# An antibody Fv against ribosomal protein uS19

The target, bacterial small ribosomal subunit protein uS19: MNGTGQKKPIKTWARRADIQPEFVGHTFAVHNGSQFIPVFITENMVGHKLGEFSPTKKFRIHGGKLAKTEEK

The starting antibody Fv: VH: QVKLVESGGGVVQPGRSLRLSCEASGFTSRGGGLHWVRQAPGKGLEWVAVIYLNANNTYYADSVKGRFTISRDNSKNTVFMQMDSLRAEDTAVYYCHRLEYKSGEHFYYWGQGTLVTVSS VL: DIQMTQSPSTLSASVGDRVTITCRASQFIADMLAWYQQKPGKAPKLLIYKASKLQSGVPSRFSGSGSETHFTLTISSLQPDDVATYYCQESYSGPQTFGQGTKVEIK

Here is the predicted structure of the unmutated complex.
């Protein structure tokens, strides 16, 4: 168990940070310019930037069902 | 030399318990997840559970939630899956599976599997 | 939970044919999709990871494409050694959900 005593995502603005192997299994709340987007880190995300999974533009969120947010 | 070895499979009656083990050796990274994946005879692959080794959190498929529990020893080189209240539909080969990221690449590892048979 | 749907369930083709298998996710999974090959009595063998990256040692006739919710595995020229069952797997969420599989046979 981490030392925070909280189950909340770790807030960050560091969109350009490389996802490290030790991040796997944690959730980051990654700022997209207007809000924090929760990103659960999986193994295949290692080597990507955090911001790749917290977009600033509208896009699809569900396979056969579209749910989008756009913040300008 | 990276290796994953499952053990603990066997034949049991419905309602009984088994404990599976996955021994991991040769990994340079201690992070990531160790997953259990099963395959019933003649059926497809089904993800069962994971423990994330650095975050120490666990997740379970709905079909096993409340009956299966992942734990690990103090050395963190062995992961256990306690399987309680076993049912016929739990009959399967159980694989442990892990990904490792190193030198800019993802490496996928699977064990050979251990057979669990639940029958009267 | 993410649902992964493969099609077709079974595919029969001749040696040399181009074979395409599709996999659809019930929600966005970015490019976090892997393709596996499995032969009877063996553990699954990784072919493609991150939707389109070819695993080392896998023949170049295998390729993957797609993103978000729609993915394809292509075998450009089917060979006898390619007779197997193929699975897609998502790794976007904590669970790593598999498709139900596609059995490929030679006619």
């Amino acid at each position: 168990m981490n030392g925070t005593g909280q189950k909340k995502p770790i807030k960050t603005w560091a969109r350009r940070a490389d996802i490290q192997p030790e991040f796997v299994g944690h959730t980051f709340a990654v700022h997209n310019g207007s809000q924090f987007i929760p990103v659960f880190i999986t193994e295949n995300m290692v080597g990507h930037k955090l911001g790749e999974f917290s977009p600033t533009k509208k896009f699809r969120i569900h396979g056969g069902k579209l749910a989008k947010t756009e913040e300008k | 030399q990276v290796k994953l070895v499952e053990s603990g499979g066997g034949v049991v009656q419905p309602g009984r318990s088994l404990r599976l083990s996955c021994e991991a050796s040769g990994f340079t990274s201690r992070g990531g997840g160790l997953h259990w994946v099963r395959q019933a005879p003649g059926k497809g692959l089904e993800w069962v559970a994971v423990i994330y080794l650095n975050a120490n959190n666990t997740y379970y498929a709905d079909s096993v939630k409340g009956r299966f529990t992942i734990s690990r020893d103090n050395s963190k080189n062995t992961v256990f899956m306690q399987m309680d209240s076993l049912r016929a539909e739990d009959t399967a080969v159980y694989y442990c599976h892990r990904l490792e990221y190193k030198s800019g690449e993802h490496f996928y590892y699977w064990g050979q599997g251990t057979l669990v048979t639940v029958s009267s | 939970d993410i649902q992964m749907t493969q099609s077709p369930s079974t595919l029969s083709a001749s040696v040399g044919d181009r074979v395409t298998i599709t996999c659809r996710a019930s929600q966005f999974i970015a490019d976090m999709l892997a393709w596996y090959q499995q032969k009877p009595g063996k553990a699954p063998k990784l072919l493609i990871y991150k939707a389109s990256k070819l695993q080392s040692g896998v023949p170049s006739r295998f390729s993957g494409s797609g993103s978000e919710t729609h993915f394809t595995l292509t075998i450009s020229s089917l060979q006898p050694d390619d007779v197997a069952t193929y699975y897609c797997q998502e790794s976007y969420s904590g669970p790593q959900t598999f498709g139900q599989g596609t059995k490929v046979e030679i006619k």

The site centered on a helical turn of the target, E43, N44 and M45. The heavy chain reached across to E22, V24, G25 and F40, while the light chain lay against T42, M45 and the side bearing H48 and F53. Antibody residues carry the prefix H: or L: and are numbered sequentially along each chain; residues without a prefix are the target's. Every structure, and every verdict on whether a change helped binding, came from computation rather than measurement.

## The heavy-chain loops and the central turn

The first variant combined H:N54F and H:H106I. In CDR-H2, H:N54 had rested on E22 and hydrogen-bonded to its backbone; in CDR-H3, H:H106 had lain against N44 and bonded to the backbones of E43 and V46. Predicted binding was much stronger, and this became the running best. Those bonds disappeared: the phenylalanine lay against E22, the isoleucine against E43 and N44, and a shifted pose brought H:Y59 to Q6 and H:K65 to N2. Nonpolar contact may have outweighed the lost bonds, though neither change was tested alone.

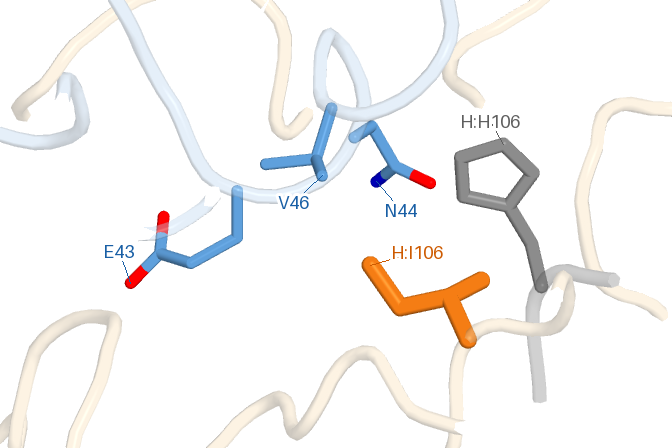
H:H106I beside E43, N44 and V46, with the old side chain gray, the new one orange and target residues blue. Here and below, any dashes link polar atoms that lie close in one sampled model; the text counts only contacts that most of the models share.

Next came H:Y108N with L:S91L. Both original residues hydrogen-bonded to N44, and L:S91 also bonded to T42 through its own backbone. The pair was predicted to weaken binding. The pose moved, H:N108 made no lasting contact, and L:L91 kept the backbone bond but merely leaned on N44. Depriving that amide of two polar partners was the likely cost.

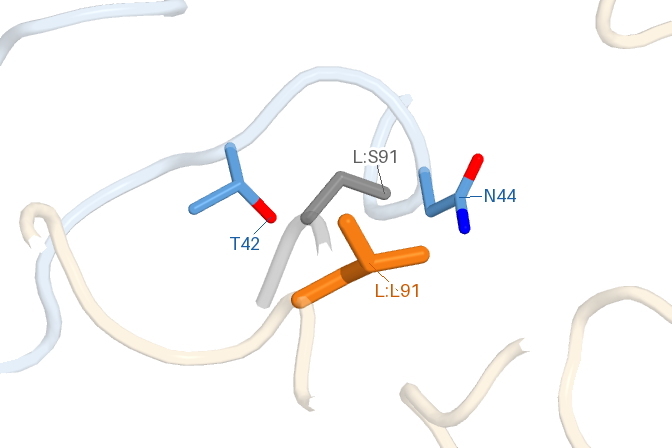
L:S91L with T42 and N44.

H:N57S shortened a CDR-H2 residue that hydrogen-bonded to the backbone of G25. This variant was a poorer predicted binder. Serine only grazed T4, G5, K7 and G25, probably lacking the reach to preserve the bond.

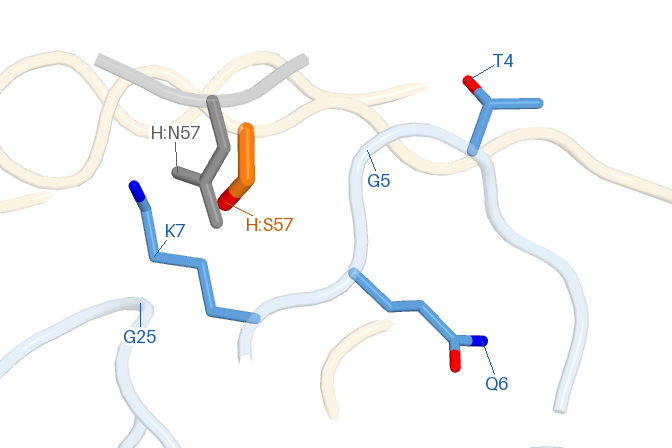
H:N57S among T4, G5, Q6, K7 and G25.

## The light-chain loops

L:S93D placed a negative charge in CDR-L3, where serine had just brushed T42. Predicted binding was far weaker. Aspartate scarcely met F40 and T42, the pose shifted, and neighboring L:Y92 lost a backbone bond to T42, while the contacts with N2 and Q6 also vanished. A carboxylate may have been costly here, beside an aromatic ring and without an evident partner.

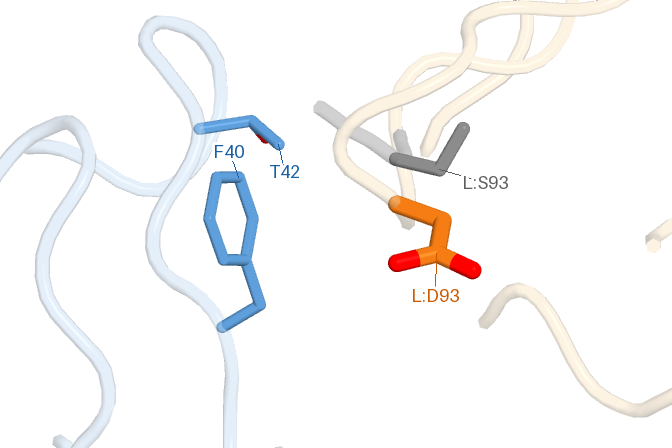
L:S93D near F40 and T42.

In CDR-L2, L:K50R replaced a lysine that made only glancing contact with N44 in the running best. The variant was inferior by the score. Arginine lay against N44 and H48 and bonded to H48, and the light chain gained contacts with F53. However, the altered pose cost the heavy chain contacts with N2, Q6 and E43, so the local gains perhaps came at the expense of the overall fit.

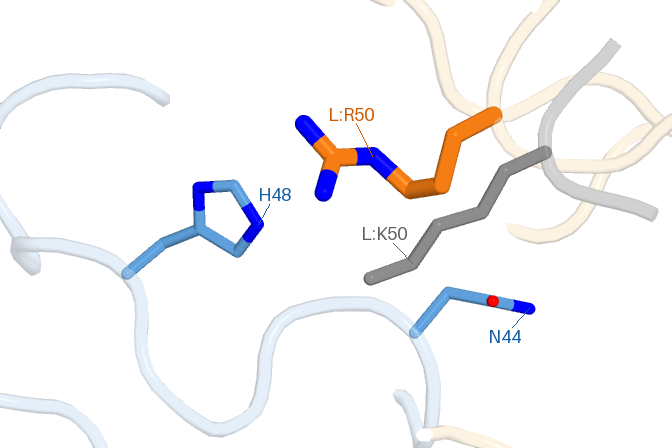
L:K50R with N44 and H48.

L:F28W was then paired with L:G94P. The CDR-L1 phenylalanine had no persistent contact, and the CDR-L3 glycine skimmed M1, F40 and T42. The result was a better predicted binder and the new running best. Tryptophan spread across F53, P55, F59 and L66, proline settled on F40, and L:K50 bonded to H48. The broad indole plausibly suited that hydrophobic patch, and proline may have stiffened its loop, but their contributions were not separated.

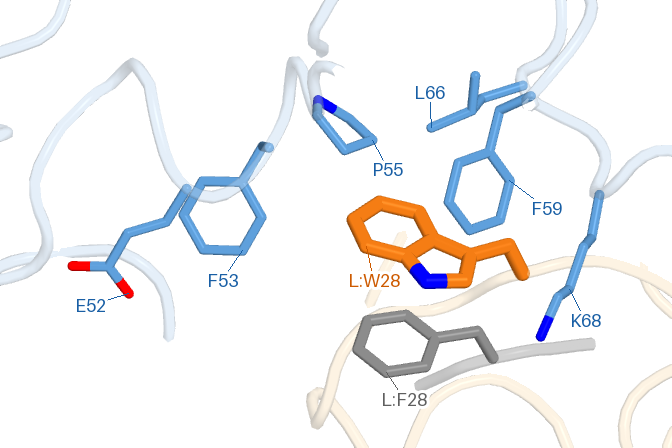
L:F28W with E52, F53, P55, F59, L66 and K68.

## Around E43 and the G25 strand

H:G33Y and L:S93N were made together. The CDR-H1 glycine bonded to E43 through its backbone, while the serine lay lightly on T42. The variant was far inferior by the score, and no reliable pose emerged. A large ring may not have fitted where the backbone approached E43 so closely. Yet L:S93 had already proved sensitive to replacement, so either change could have been responsible.

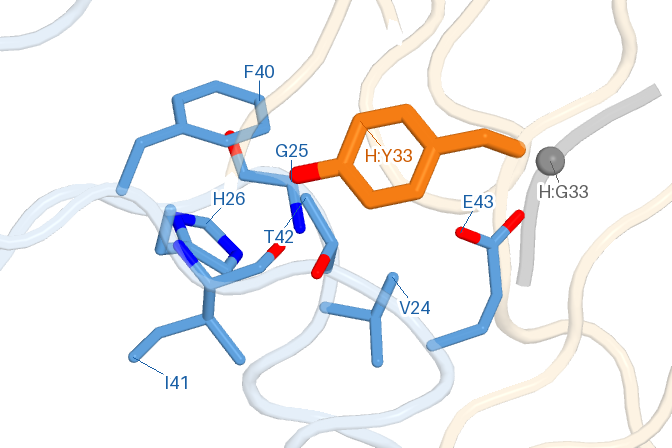
H:G33Y laid onto the earlier design's pose, with V24, G25, H26, F40, I41, T42 and E43.

H:Y52F removed the hydroxyl from a ring that covered V24, G25 and F40. Predicted binding was essentially unchanged, and the running best stayed. Phenylalanine covered the same residues, although L:S91 lost its bond to N44. The hydroxyl appeared dispensable.

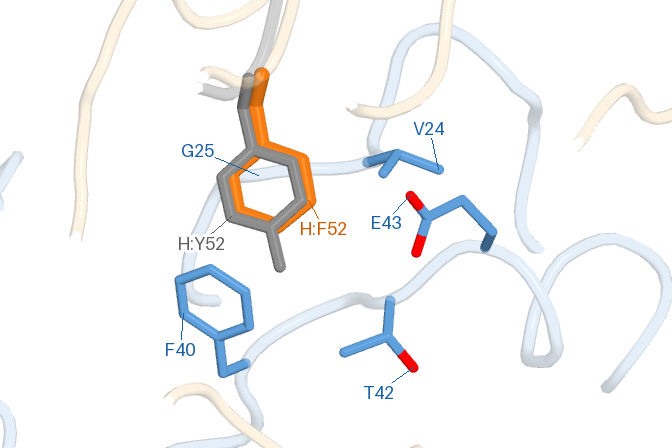
H:Y52F with V24, G25, F40, T42 and E43.

H:A55E lengthened and charged a residue that sat against G25 and H26. It was neither better nor poorer as a predicted binder and was not kept. Glutamate retained only the H26 contact, and H:F54 lost a contact with P21. The position seemed to have room for a charge but to offer it no partner.

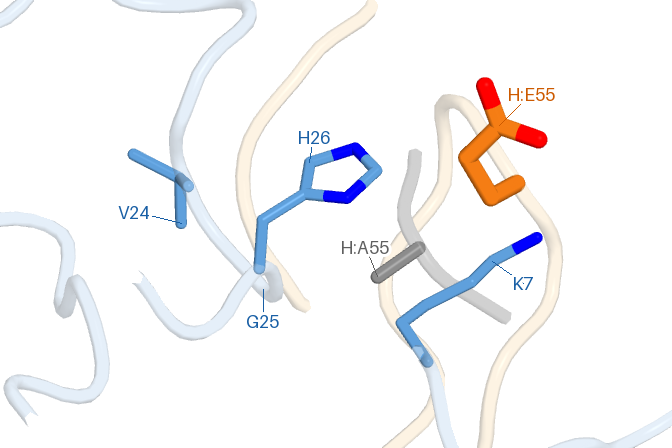
H:A55E near K7, V24, G25 and H26.

## The light chain from N44 to K65

The next variant joined L:Q27S to L:Y92T. The glutamine had rested on K65 and the tyrosine on M45. Together they were predicted to weaken binding greatly. Serine had no stable contact, threonine barely reached T42 and M45, and L:W28 lost F59. Aromatic rings pack well against methionine, making the loss of tyrosine a plausible cause, though it was not isolated.

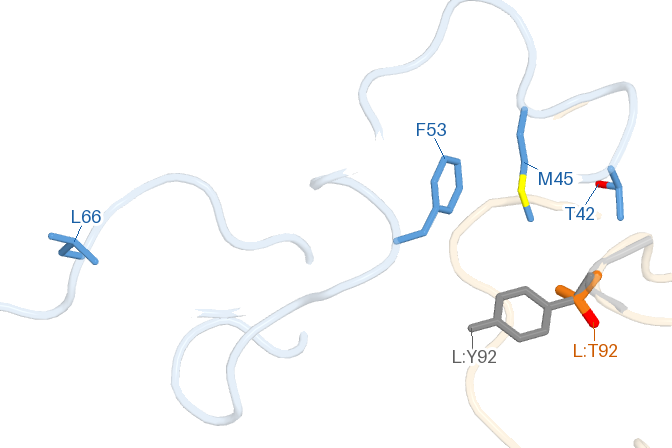
L:Y92T with T42, M45, F53 and L66.

L:Y49F altered a framework residue at the fringe of N44. The variant was about level by the score and was set aside. Phenylalanine made the same faint contact, suggesting that the hydroxyl contributed little.

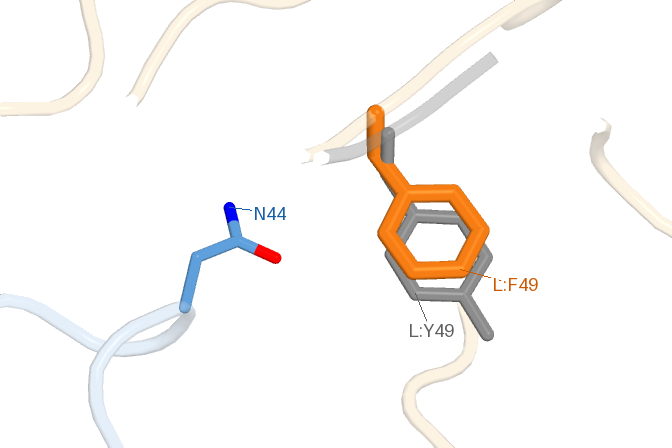
L:Y49F beside N44.

L:S91E changed the serine that bonded to N44 and, through its backbone, to T42. Predicted binding was stronger, and this variant became the running best. Glutamate kept both bonds, so the contacts alone did not explain the gain. A carboxylate may accept a hydrogen bond from the N44 amide more effectively than a hydroxyl, something the earlier leucine side chain could not do at all.

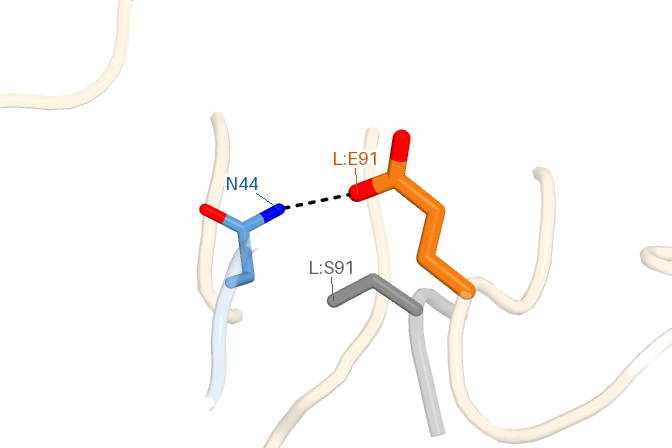
L:S91E beside N44.

## The flanks, from P21 to L66

H:F54L and H:Y101K replaced two rings that touched P21, the first also meeting E22 and the second V46. The pair was predicted to leave binding about the same and was not carried forward. Both P21 contacts disappeared, but leucine still lay on E22, and lysine rested on V46 and bonded to its backbone. That new bond may have offset the lost packing.

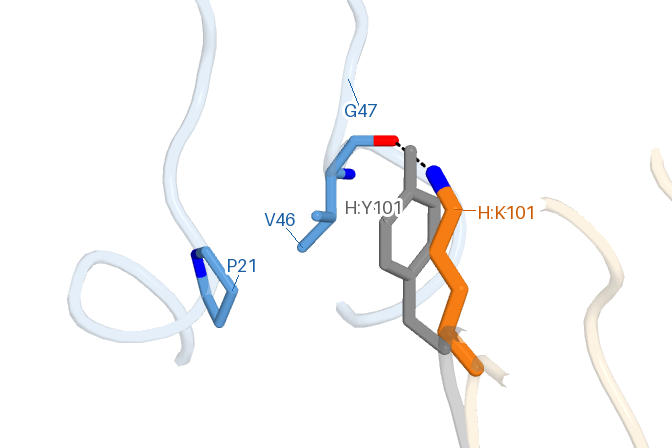
H:Y101K with P21, V46 and G47.

H:N57Q and L:P94F enlarged the asparagine bonded to G25 and the proline seated on F40. This was a much poorer predicted binder. In a shifted pose, glutamine lay on F40 without the G25 bond, and phenylalanine only brushed T42. H:H35 also lost its bond to E43, and H:F54 left P21 and E22. The extra bulk of either residue may have displaced the heavy chain.

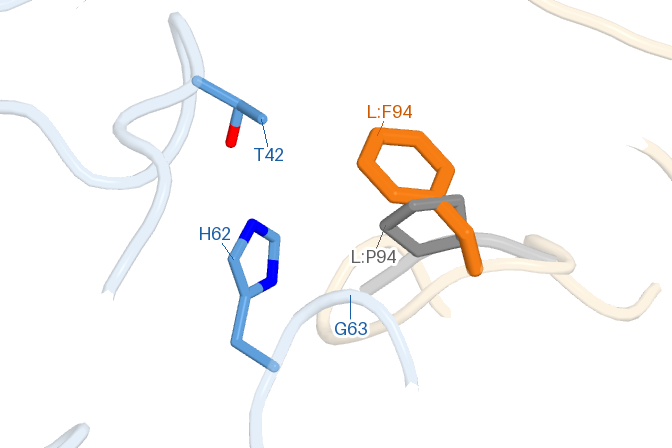
L:P94F with T42, H62 and G63, the old binder laid onto the new pose.

L:Q27I replaced a glutamine that by now only skirted L66. Predicted binding hardly moved, and the running best stood. Isoleucine lay against K65, a peripheral contact that apparently added little.

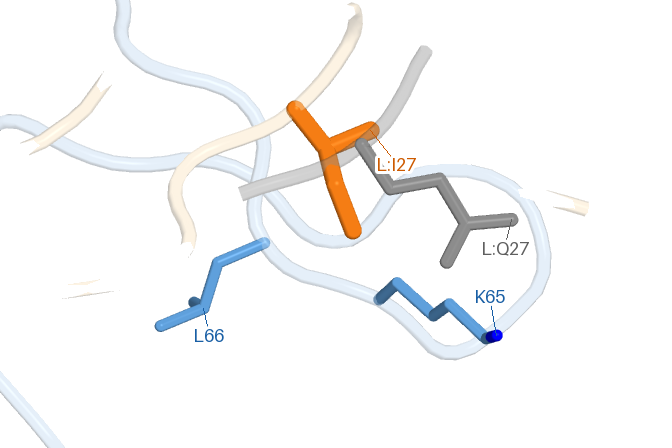
L:Q27I near K65 and L66.

H:Y52L with L:Y92M exchanged two tyrosines, one over V24, G25 and F40 and the other over M45. Predicted binding was far weaker. Leucine retained only G25, methionine still met M45, and L:K50 lost a bond to the N44 backbone. Since phenylalanine had served at H:52, a broad ring probably mattered there, although the light-chain change may have shared the cost.

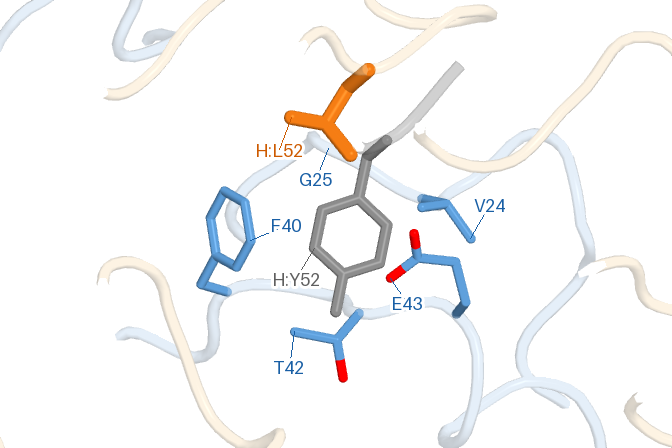
H:Y52L with V24, G25, F40, T42 and E43.

## The resulting interface

The best design overall carried H:N54F, H:H106I, L:F28W, L:G94P and L:S91E. It was a far better predicted binder than the start, with moderate confidence in its modelled interface.

Its sequence: VH: QVKLVESGGGVVQPGRSLRLSCEASGFTSRGGGLHWVRQAPGKGLEWVAVIYLFANNTYYADSVKGRFTISRDNSKNTVFMQMDSLRAEDTAVYYCHRLEYKSGEIFYYWGQGTLVTVSS VL: DIQMTQSPSTLSASVGDRVTITCRASQWIADMLAWYQQKPGKAPKLLIYKASKLQSGVPSRFSGSGSETHFTLTISSLQPDDVATYYCQEEYSPPQTFGQGTKVEIK

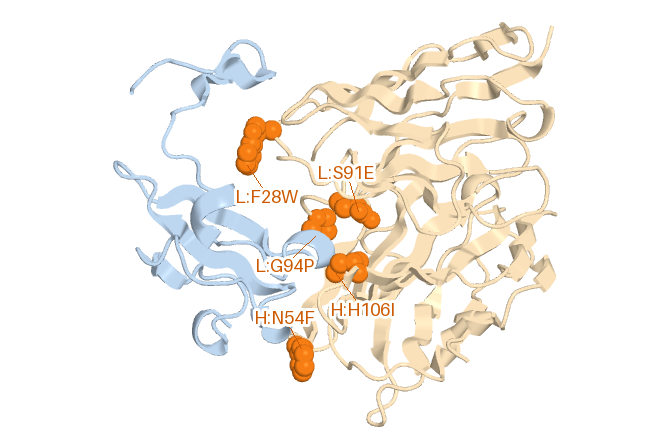
The whole final complex, target pale blue and antibody pale orange, with side chains that differ from the start as orange spheres.

The predictions favored a polar center surrounded by nonpolar contact. E43 took hydrogen bonds from H:H35 and the backbone of H:G33, while N44 took them from H:Y108, L:K50 and L:E91, with H:I106 alongside. The G25 backbone was best matched by asparagine at H:57. Around this center, the favored designs had tyrosine or phenylalanine at H:52 over V24 and F40, proline at L:94 on F40, tyrosine at L:92 on M45, and tryptophan at L:28 across F53, P55 and F59. They were more tolerant at H:55, L:27 and L:49.

The predictions argued against aspartate at L:93, arginine at L:50 and serine at H:57. With less certainty, because the changes came in pairs, they also disfavored bulk at H:33 or L:94, removing the rings at H:52 or L:92, and stripping N44 of its polar partners.